Biochemist: Which surface does this minibinder cover on the HPr-rel-A system PqqD family peptide chaperone from Kutzneria?

The target sequence is: MAKVQLDIPSYDRGIGLVSAWPDNYRLTVSVGADGKVSVVGDPAGLTGLAVQLLALAQPGVPTGAHEDLDDFLLVLDEGSAPLRLERA

The starting binder is: QKAIGYKKNGWSYGRAKMTDTPMTPEERQDWYLADMRLLIRTLDPDITEEELEAEMAELRARMEARWAARQ

Structure prediction before any mutation:
Amino acid sequence: MAKVQLDIPSYDRGIGLVSAWPDNYRLTVSVGADGKVSVVGDPAGLTGLAVQLLALAQPGVPTGAHEDLDDFLLVLDEGSAPLRLERA
Amino acid sequence: QKAIGYKKNGWSYGRAKMTDTPMTPEERQDWYLADMRLLIRTLDPDITEEELEAEMAELRARMEARWAARQ
Repeated sequence: MAKVQLDIPSYDRGIGLVSAWPDNYRLTVSVGADGKVSVVGDPAGLTGLAVQLLALAQPGVPTGAHEDLDDFLLVLDEGSAPLRLERA
Repeated sequence: QKAIGYKKNGWSYGRAKMTDTPMTPEERQDWYLADMRLLIRTLDPDITEEELEAEMAELRARMEARWAARQ
């Protein structure tokens, strides 16, 4: 079993959830004709996504907290479908 | 590619939570920038007002360029 160490932005009620992405990466989200969602990234892009998921999983993050990923802020590669990550 | 956000130590930081209300591009920009001042001061407590305003101007310019490109 491999262990991976990641620095996760701490949740703070004052500033809320913080997104953190590596300086350079590739990450694309697409939806196929059959509705299948494909997430394709290089190692840095996949790591960035993992960081966002772990940030939402932190103790103290409230239900309904979410991050909307899209290509407007260039979080996802140009042309990607938008993706919401949300804490239940 | 480089996500629009505040760059520090090889990472780009930004807002993780967005409103569920539909927004115009201008409203989205204003909403995003409203919280970025607090975030940047939290991430870089020694930032000067001049440096902070330069960062804010850069973020605004990048978002405006994205809006123009998506027209």

Structural biologist: It covers an exposed strand edge and neighbouring loops rich in hydrophobic residues. All structures here are computed, so every effect on binding is a prediction, not a measurement. The binder's second strand pairs with target Ser19 and Trp21, while its helices cover target Ile15, Val18, Phe72 and Leu73. Substitutions are always in the binder, and each trial builds on the reference, the best design so far.

Biochemist: Is serine in place of Tyr13 beneficial, detrimental or neutral?

Structural biologist: Detrimental, by prediction. The tyrosine, on the second strand, lies against target Val18 and Ala20. Serine hardly reaches them, probably leaving that hydrophobic patch poorly covered.

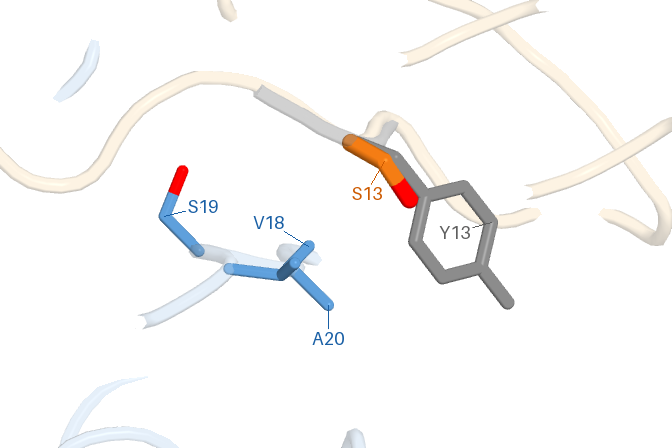
Serine (orange) in place of Tyr13 (gray), with target Val18, Ser19 and Ala20 (blue). Here and below, any dashes link polar atoms that lie close in one sampled model; the discussion ignores those that don't recur across predictions.

Biochemist: How does valine in place of Arg62 rank?

Structural biologist: Level with the reference in predicted binding. Neither residue makes a lasting target contact from this spot on the second helix.

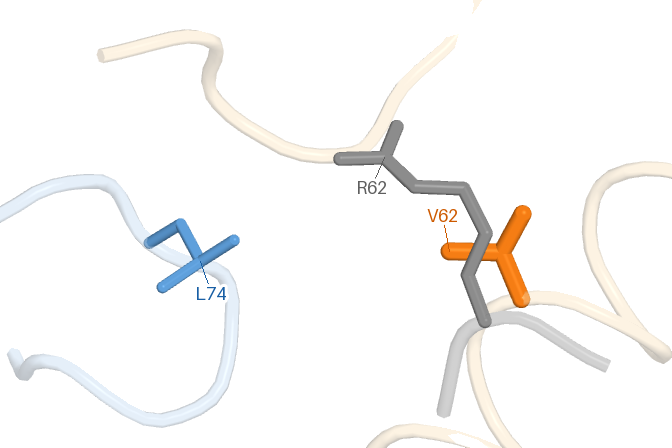
Valine in place of Arg62, with target Leu74.

Biochemist: How does isoleucine in place of Arg66 alter recognition?

Structural biologist: Modelled recognition is unchanged. Isoleucine keeps contact with target Leu74 but loses a salt bridge to Glu78 and hydrogen bonds to the Asp71 and Phe72 backbone. Binder Arg70 gains a bond to target Asp71, perhaps compensating.

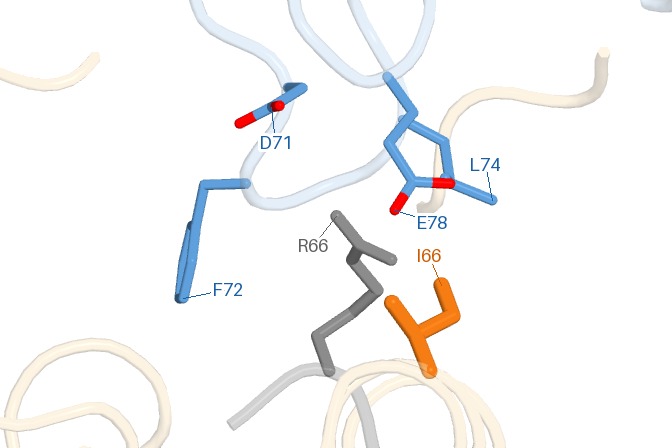
Isoleucine in place of Arg66, with target Asp71, Phe72, Leu74 and Glu78.

Biochemist: Up, down or flat for lysine in place of Trp11?

Structural biologist: Flat, as computed. This strand tryptophan rests on target Ala20, Trp21, Pro22 and Val51, whereas lysine only grazes the surface. The contacts don't readily explain that tolerance.

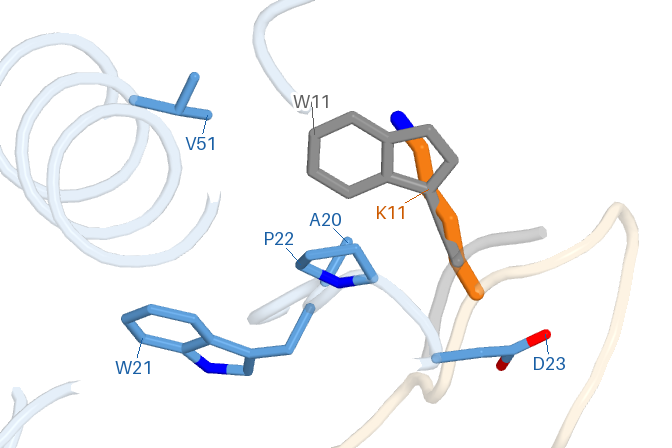
Lysine in place of Trp11, with target Ala20, Trp21, Pro22 and Val51.

Biochemist: What happens with glutamate in place of Gln1 and leucine in place of Lys2?

Structural biologist: Predicted binding stays put. The binder's tip loses hydrogen bonds to target Tyr25, Leu74, Val75 and Asp77, possibly offset by new ones from binder Arg15.

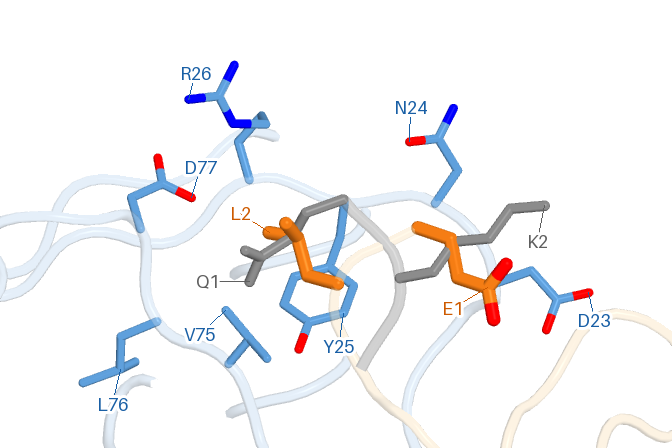
Glutamate and leucine in place of Gln1 and Lys2, with target Asp23, Tyr25 and Asp77.

Biochemist: Weaker or stronger with methionine in place of Lys17 and tyrosine in place of Leu39?

Structural biologist: Probably neither; the predictions are roughly equal. Methionine pairs its backbone with target Asp68. Tyrosine keeps leucine's contact with target Val18 and adds Ile15, though binder Ile4 loses a backbone bond.

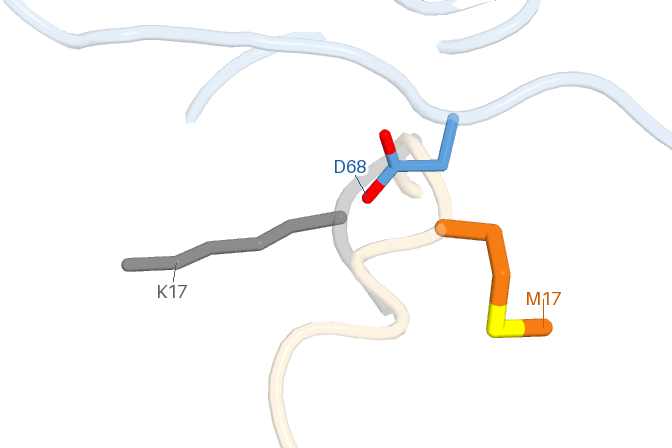
Methionine in place of Lys17, with target Asp68 and the old binder overlaid on the new pose.

Biochemist: Which label suits valine in place of Ala16?

Structural biologist: Beneficial in the model, so this becomes the reference. The loop residue keeps its backbone bond to target Leu17 and its packing against Leu17, Val18, Ser19 and Glu67. The branched side chain plausibly fills that space better.

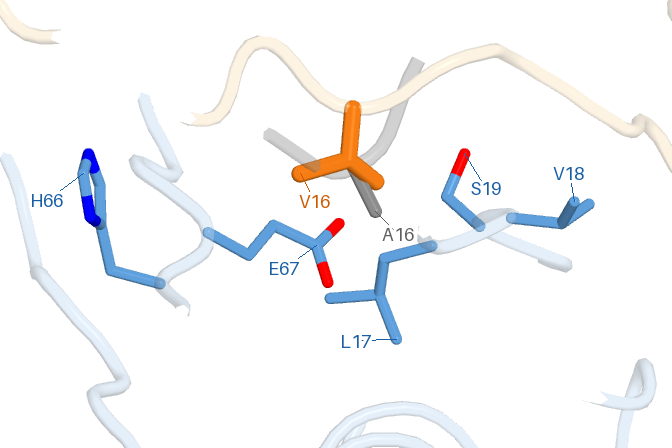
Valine in place of Ala16, with target Leu17, Val18, Ser19 and Glu67.

Biochemist: Where does serine in place of Asp20 rank?

Structural biologist: Below the reference in predicted binding. Serine loses this loop's salt bridge to target Arg84, which apparently outweighs any repulsion between the aspartate and target Asp68.

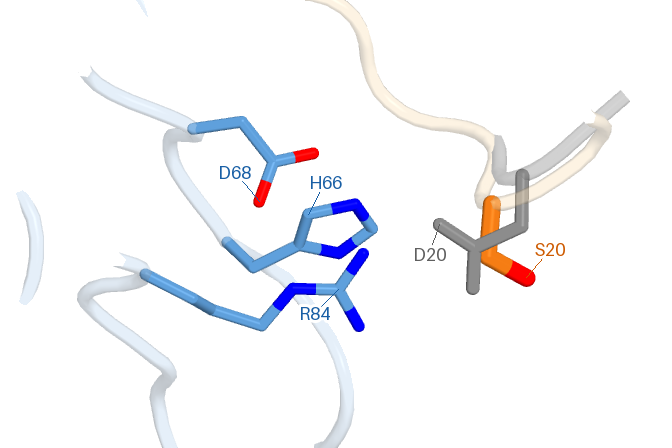
Serine in place of Asp20, with target His66, Asp68 and Arg84.

Biochemist: How does recognition respond to threonine in place of Ser12, leucine in place of Arg15 and tyrosine in place of Asp20?

Structural biologist: It is predicted to worsen. Threonine adds hydrogen bonds to target Asp23 and position 15 remains peripheral, but tyrosine forfeits the bridge to target Arg84. That loss is a likely contributor, given the serine result.

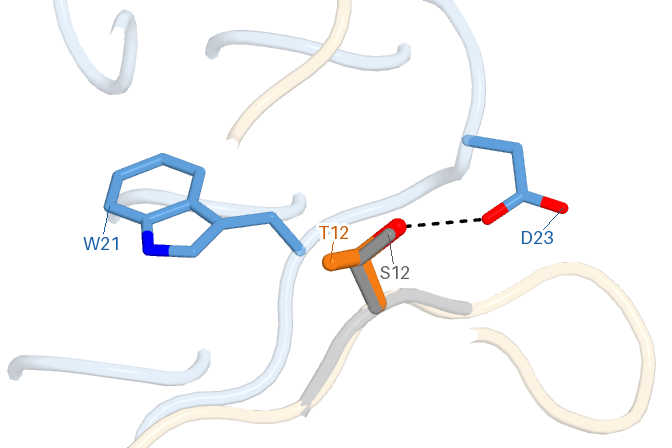
Threonine in place of Ser12, with target Trp21 and Asp23.

Biochemist: Up, down or flat with lysine in place of Arg15 and glycine in place of Leu39?

Structural biologist: Sharply down, by prediction. Lysine engages target Ile15, but glycine abandons target Val18, and binder Leu38 loses its Ile15 contact. Glycine may also loosen the first helix.

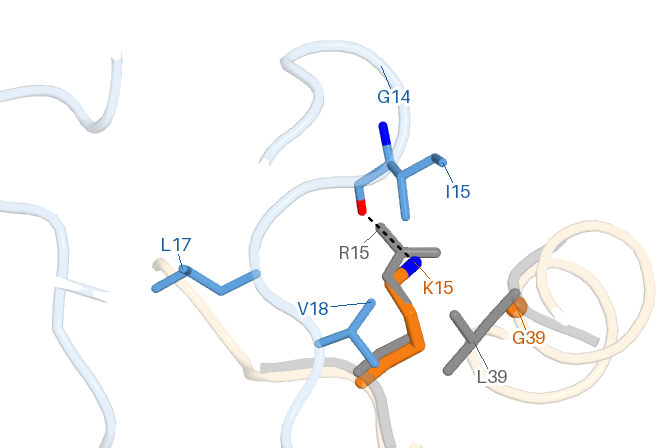
Lysine and glycine in place of Arg15 and Leu39, with target Ile15 and Val18.

Biochemist: What follows from glutamate in place of Trp11 and alanine in place of Met18?

Structural biologist: Computed binding decreases. Glutamate gives up tryptophan's packing, and alanine trades methionine's packing against target Leu17 and Ala65 for a backbone bond to Ala65. Either loss could matter.

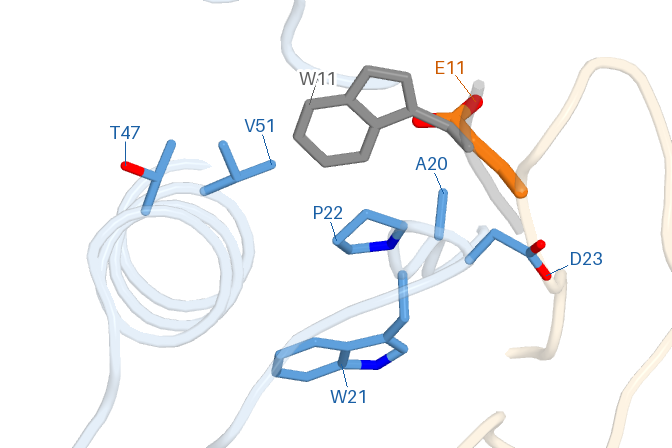
Glutamate in place of Trp11, with target Ala20, Trp21, Pro22 and Val51.

Biochemist: Weaker or stronger with asparagine in place of Gly14 and alanine in place of Val16?

Structural biologist: Weaker, the model suggests. Asparagine preserves the backbone bonds to target Ser19, while alanine loses packing against target Val18 and Ser19, consistent with valine's earlier advantage.

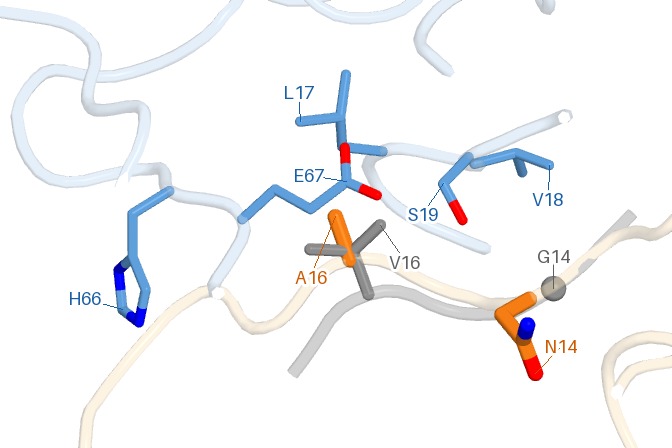
Asparagine and alanine in place of Gly14 and Val16, with target Leu17, Val18 and Ser19.

Biochemist: How would you label serine in place of Trp11?

Structural biologist: Strongly detrimental, as predicted. Serine only skims target Trp21 and Pro22 and loses Ala20 and Val51. Lysine's longer chain may be a better stand-in, although that trial has a different reference.

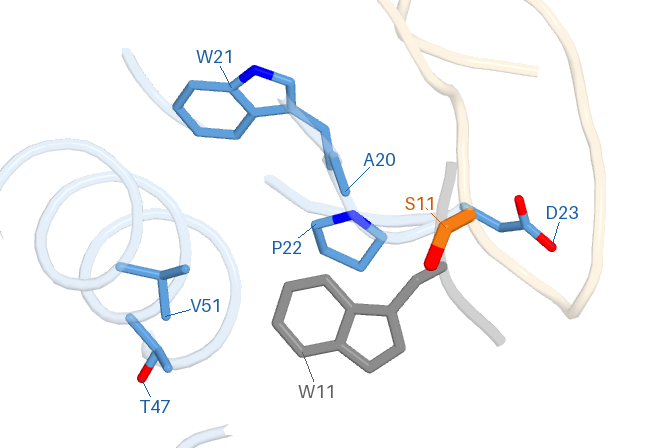
Serine in place of Trp11, with target Ala20, Trp21, Pro22 and Val51.

Biochemist: How do histidine in place of Lys7, valine in place of Arg15 and arginine in place of Thr42 rank together?

Structural biologist: Above the reference in predicted binding, and all three carry forward. Histidine hydrogen-bonds to target Asp23, which lysine only brushes, and valine stays peripheral. Arginine, on the first helix, keeps contact with target Ile15 and adds a salt bridge to Asp12. No single substitution can take the credit.

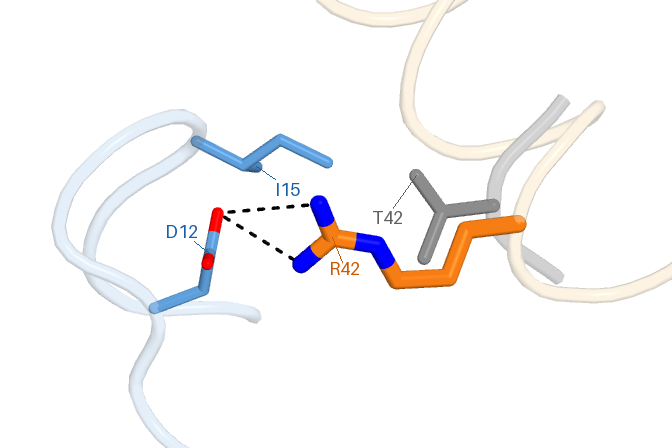
Arginine in place of Thr42, with target Asp12 and Ile15.

Biochemist: What becomes of recognition with methionine in place of Gln1, histidine in place of Ile4 and lysine in place of His7?

Structural biologist: Modelled recognition worsens. Methionine loses glutamine's bonds to target Tyr25, Leu74 and Leu76. Histidine gains a bond to target Tyr25 but drops the backbone pairing with Leu73. Lysine's salt bridge to target Asp23 apparently cannot compensate.

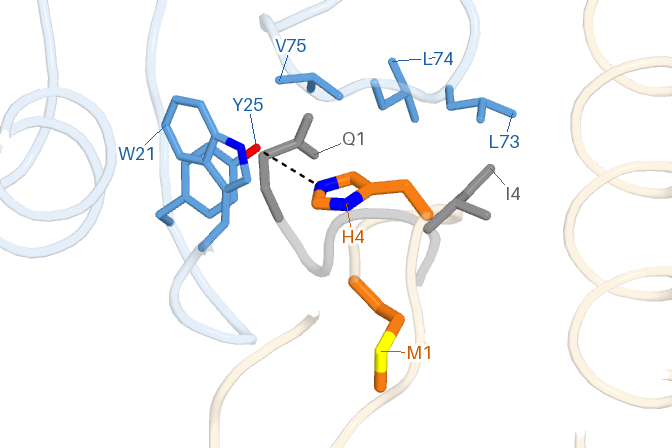
Methionine and histidine in place of Gln1 and Ile4, with target Tyr25 and Leu73 and the old binder overlaid on the new pose.

Biochemist: Up, down or flat for valine in place of Ser12 and tryptophan in place of Met63?

Structural biologist: Up, by prediction, making this the reference. Valine keeps the strand pairing with target Trp21 and now packs against it too. Tryptophan covers target Phe72 and Leu73, where methionine only grazes Leu73. Both may bury more hydrophobic surface.

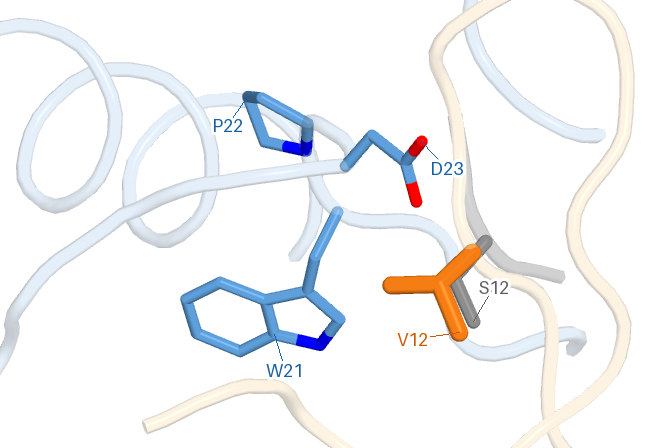
Valine in place of Ser12, with target Trp21, Pro22 and Asp23.

Biochemist: What happens with leucine in place of Ile4, methionine in place of Trp63 and arginine in place of Trp67?

Structural biologist: Binding is expected to decrease. Leucine retains the backbone bond to target Leu73, but methionine holds only target Phe72, and arginine loses its hold on that ring. Removing both aromatics from the second helix plausibly explains it.

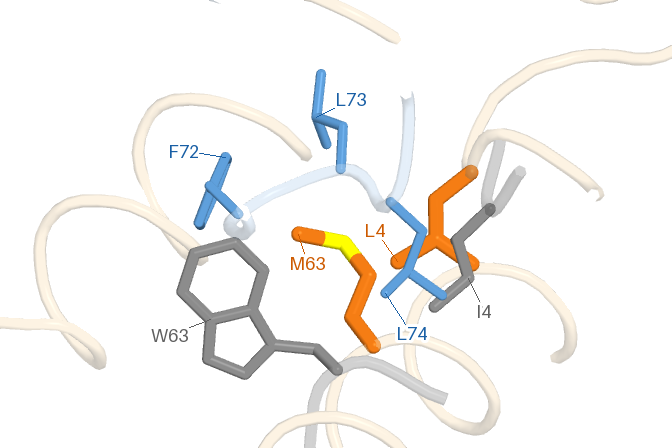
Leucine and methionine in place of Ile4 and Trp63, with target Phe72, Leu73 and Leu74.

Biochemist: Weaker or stronger with glycine in place of Ala3 and glutamine in place of Leu39?

Structural biologist: Most likely weaker, as modelled. Glycine loses packing against target Tyr25 and Val75. Glutamine bonds to the backbone of target Ile15 but brings a polar group beside Val18, perhaps a poor match.

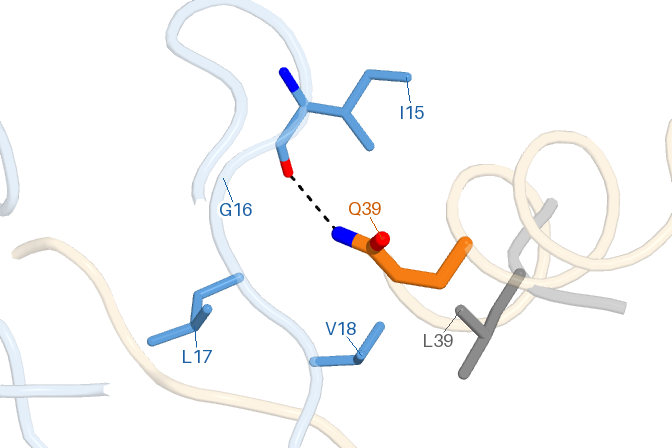
Glutamine in place of Leu39, with target Ile15 and Val18.

Biochemist: Is glutamine in place of Asp20 beneficial, detrimental or neutral?

Structural biologist: Detrimental in the prediction. The uncharged amide scarcely contacts target Arg84. Like serine and tyrosine, it cannot form the salt bridge, suggesting that the charge matters.

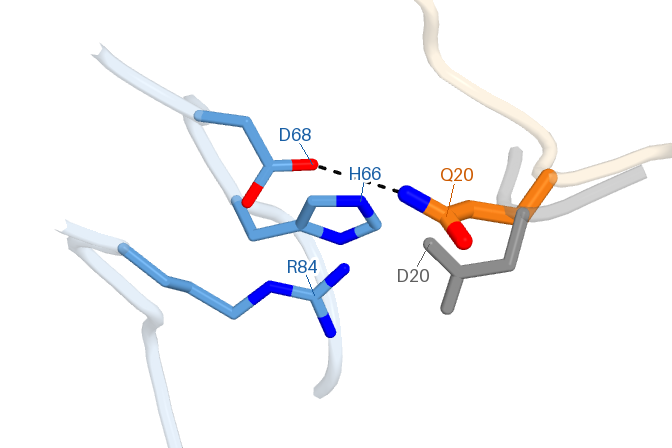
Glutamine in place of Asp20, with target His66, Asp68 and Arg84.

Biochemist: Which design ranks best overall?

Structural biologist: The one carrying His7, Val12, Val15, Val16, Arg42 and Trp63. Its predicted binding is far better than the start's, and its interface is modelled with confidence.

Its sequence is: QKAIGYHKNGWVYGVVKMTDTPMTPEERQDWYLADMRLLIRRLDPDITEEELEAEMAELRARWEARWAARQ

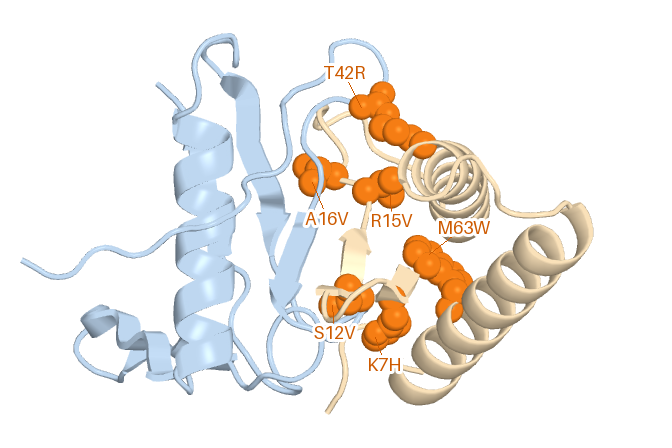
The final complex, with the target pale blue, the binder pale orange and side chains that differ from the start as orange spheres.

Biochemist: So what does this target want from a binder?

Structural biologist: The predictions favor a strand paired with target Ser19 and Trp21, backed by binder Trp11, Tyr13 and Val16. They favor a large hydrophobic residue at binder position 39 against target Ile15 and Val18, and aspartate at position 20 facing target Arg84. From combined substitutions, they also support binder Val12, tryptophans at 63 and 67 over the target's Phe72 loop, His7 beside target Asp23, and Arg42 beside target Asp12.

Binder positions 62 and 66 appear more tolerant. The predictions disfavor serine at 11 or 13 and losing the negative charge at 20. Less directly, they argue against glycine or glutamine at 39 and against stripping the aromatics from the second helix.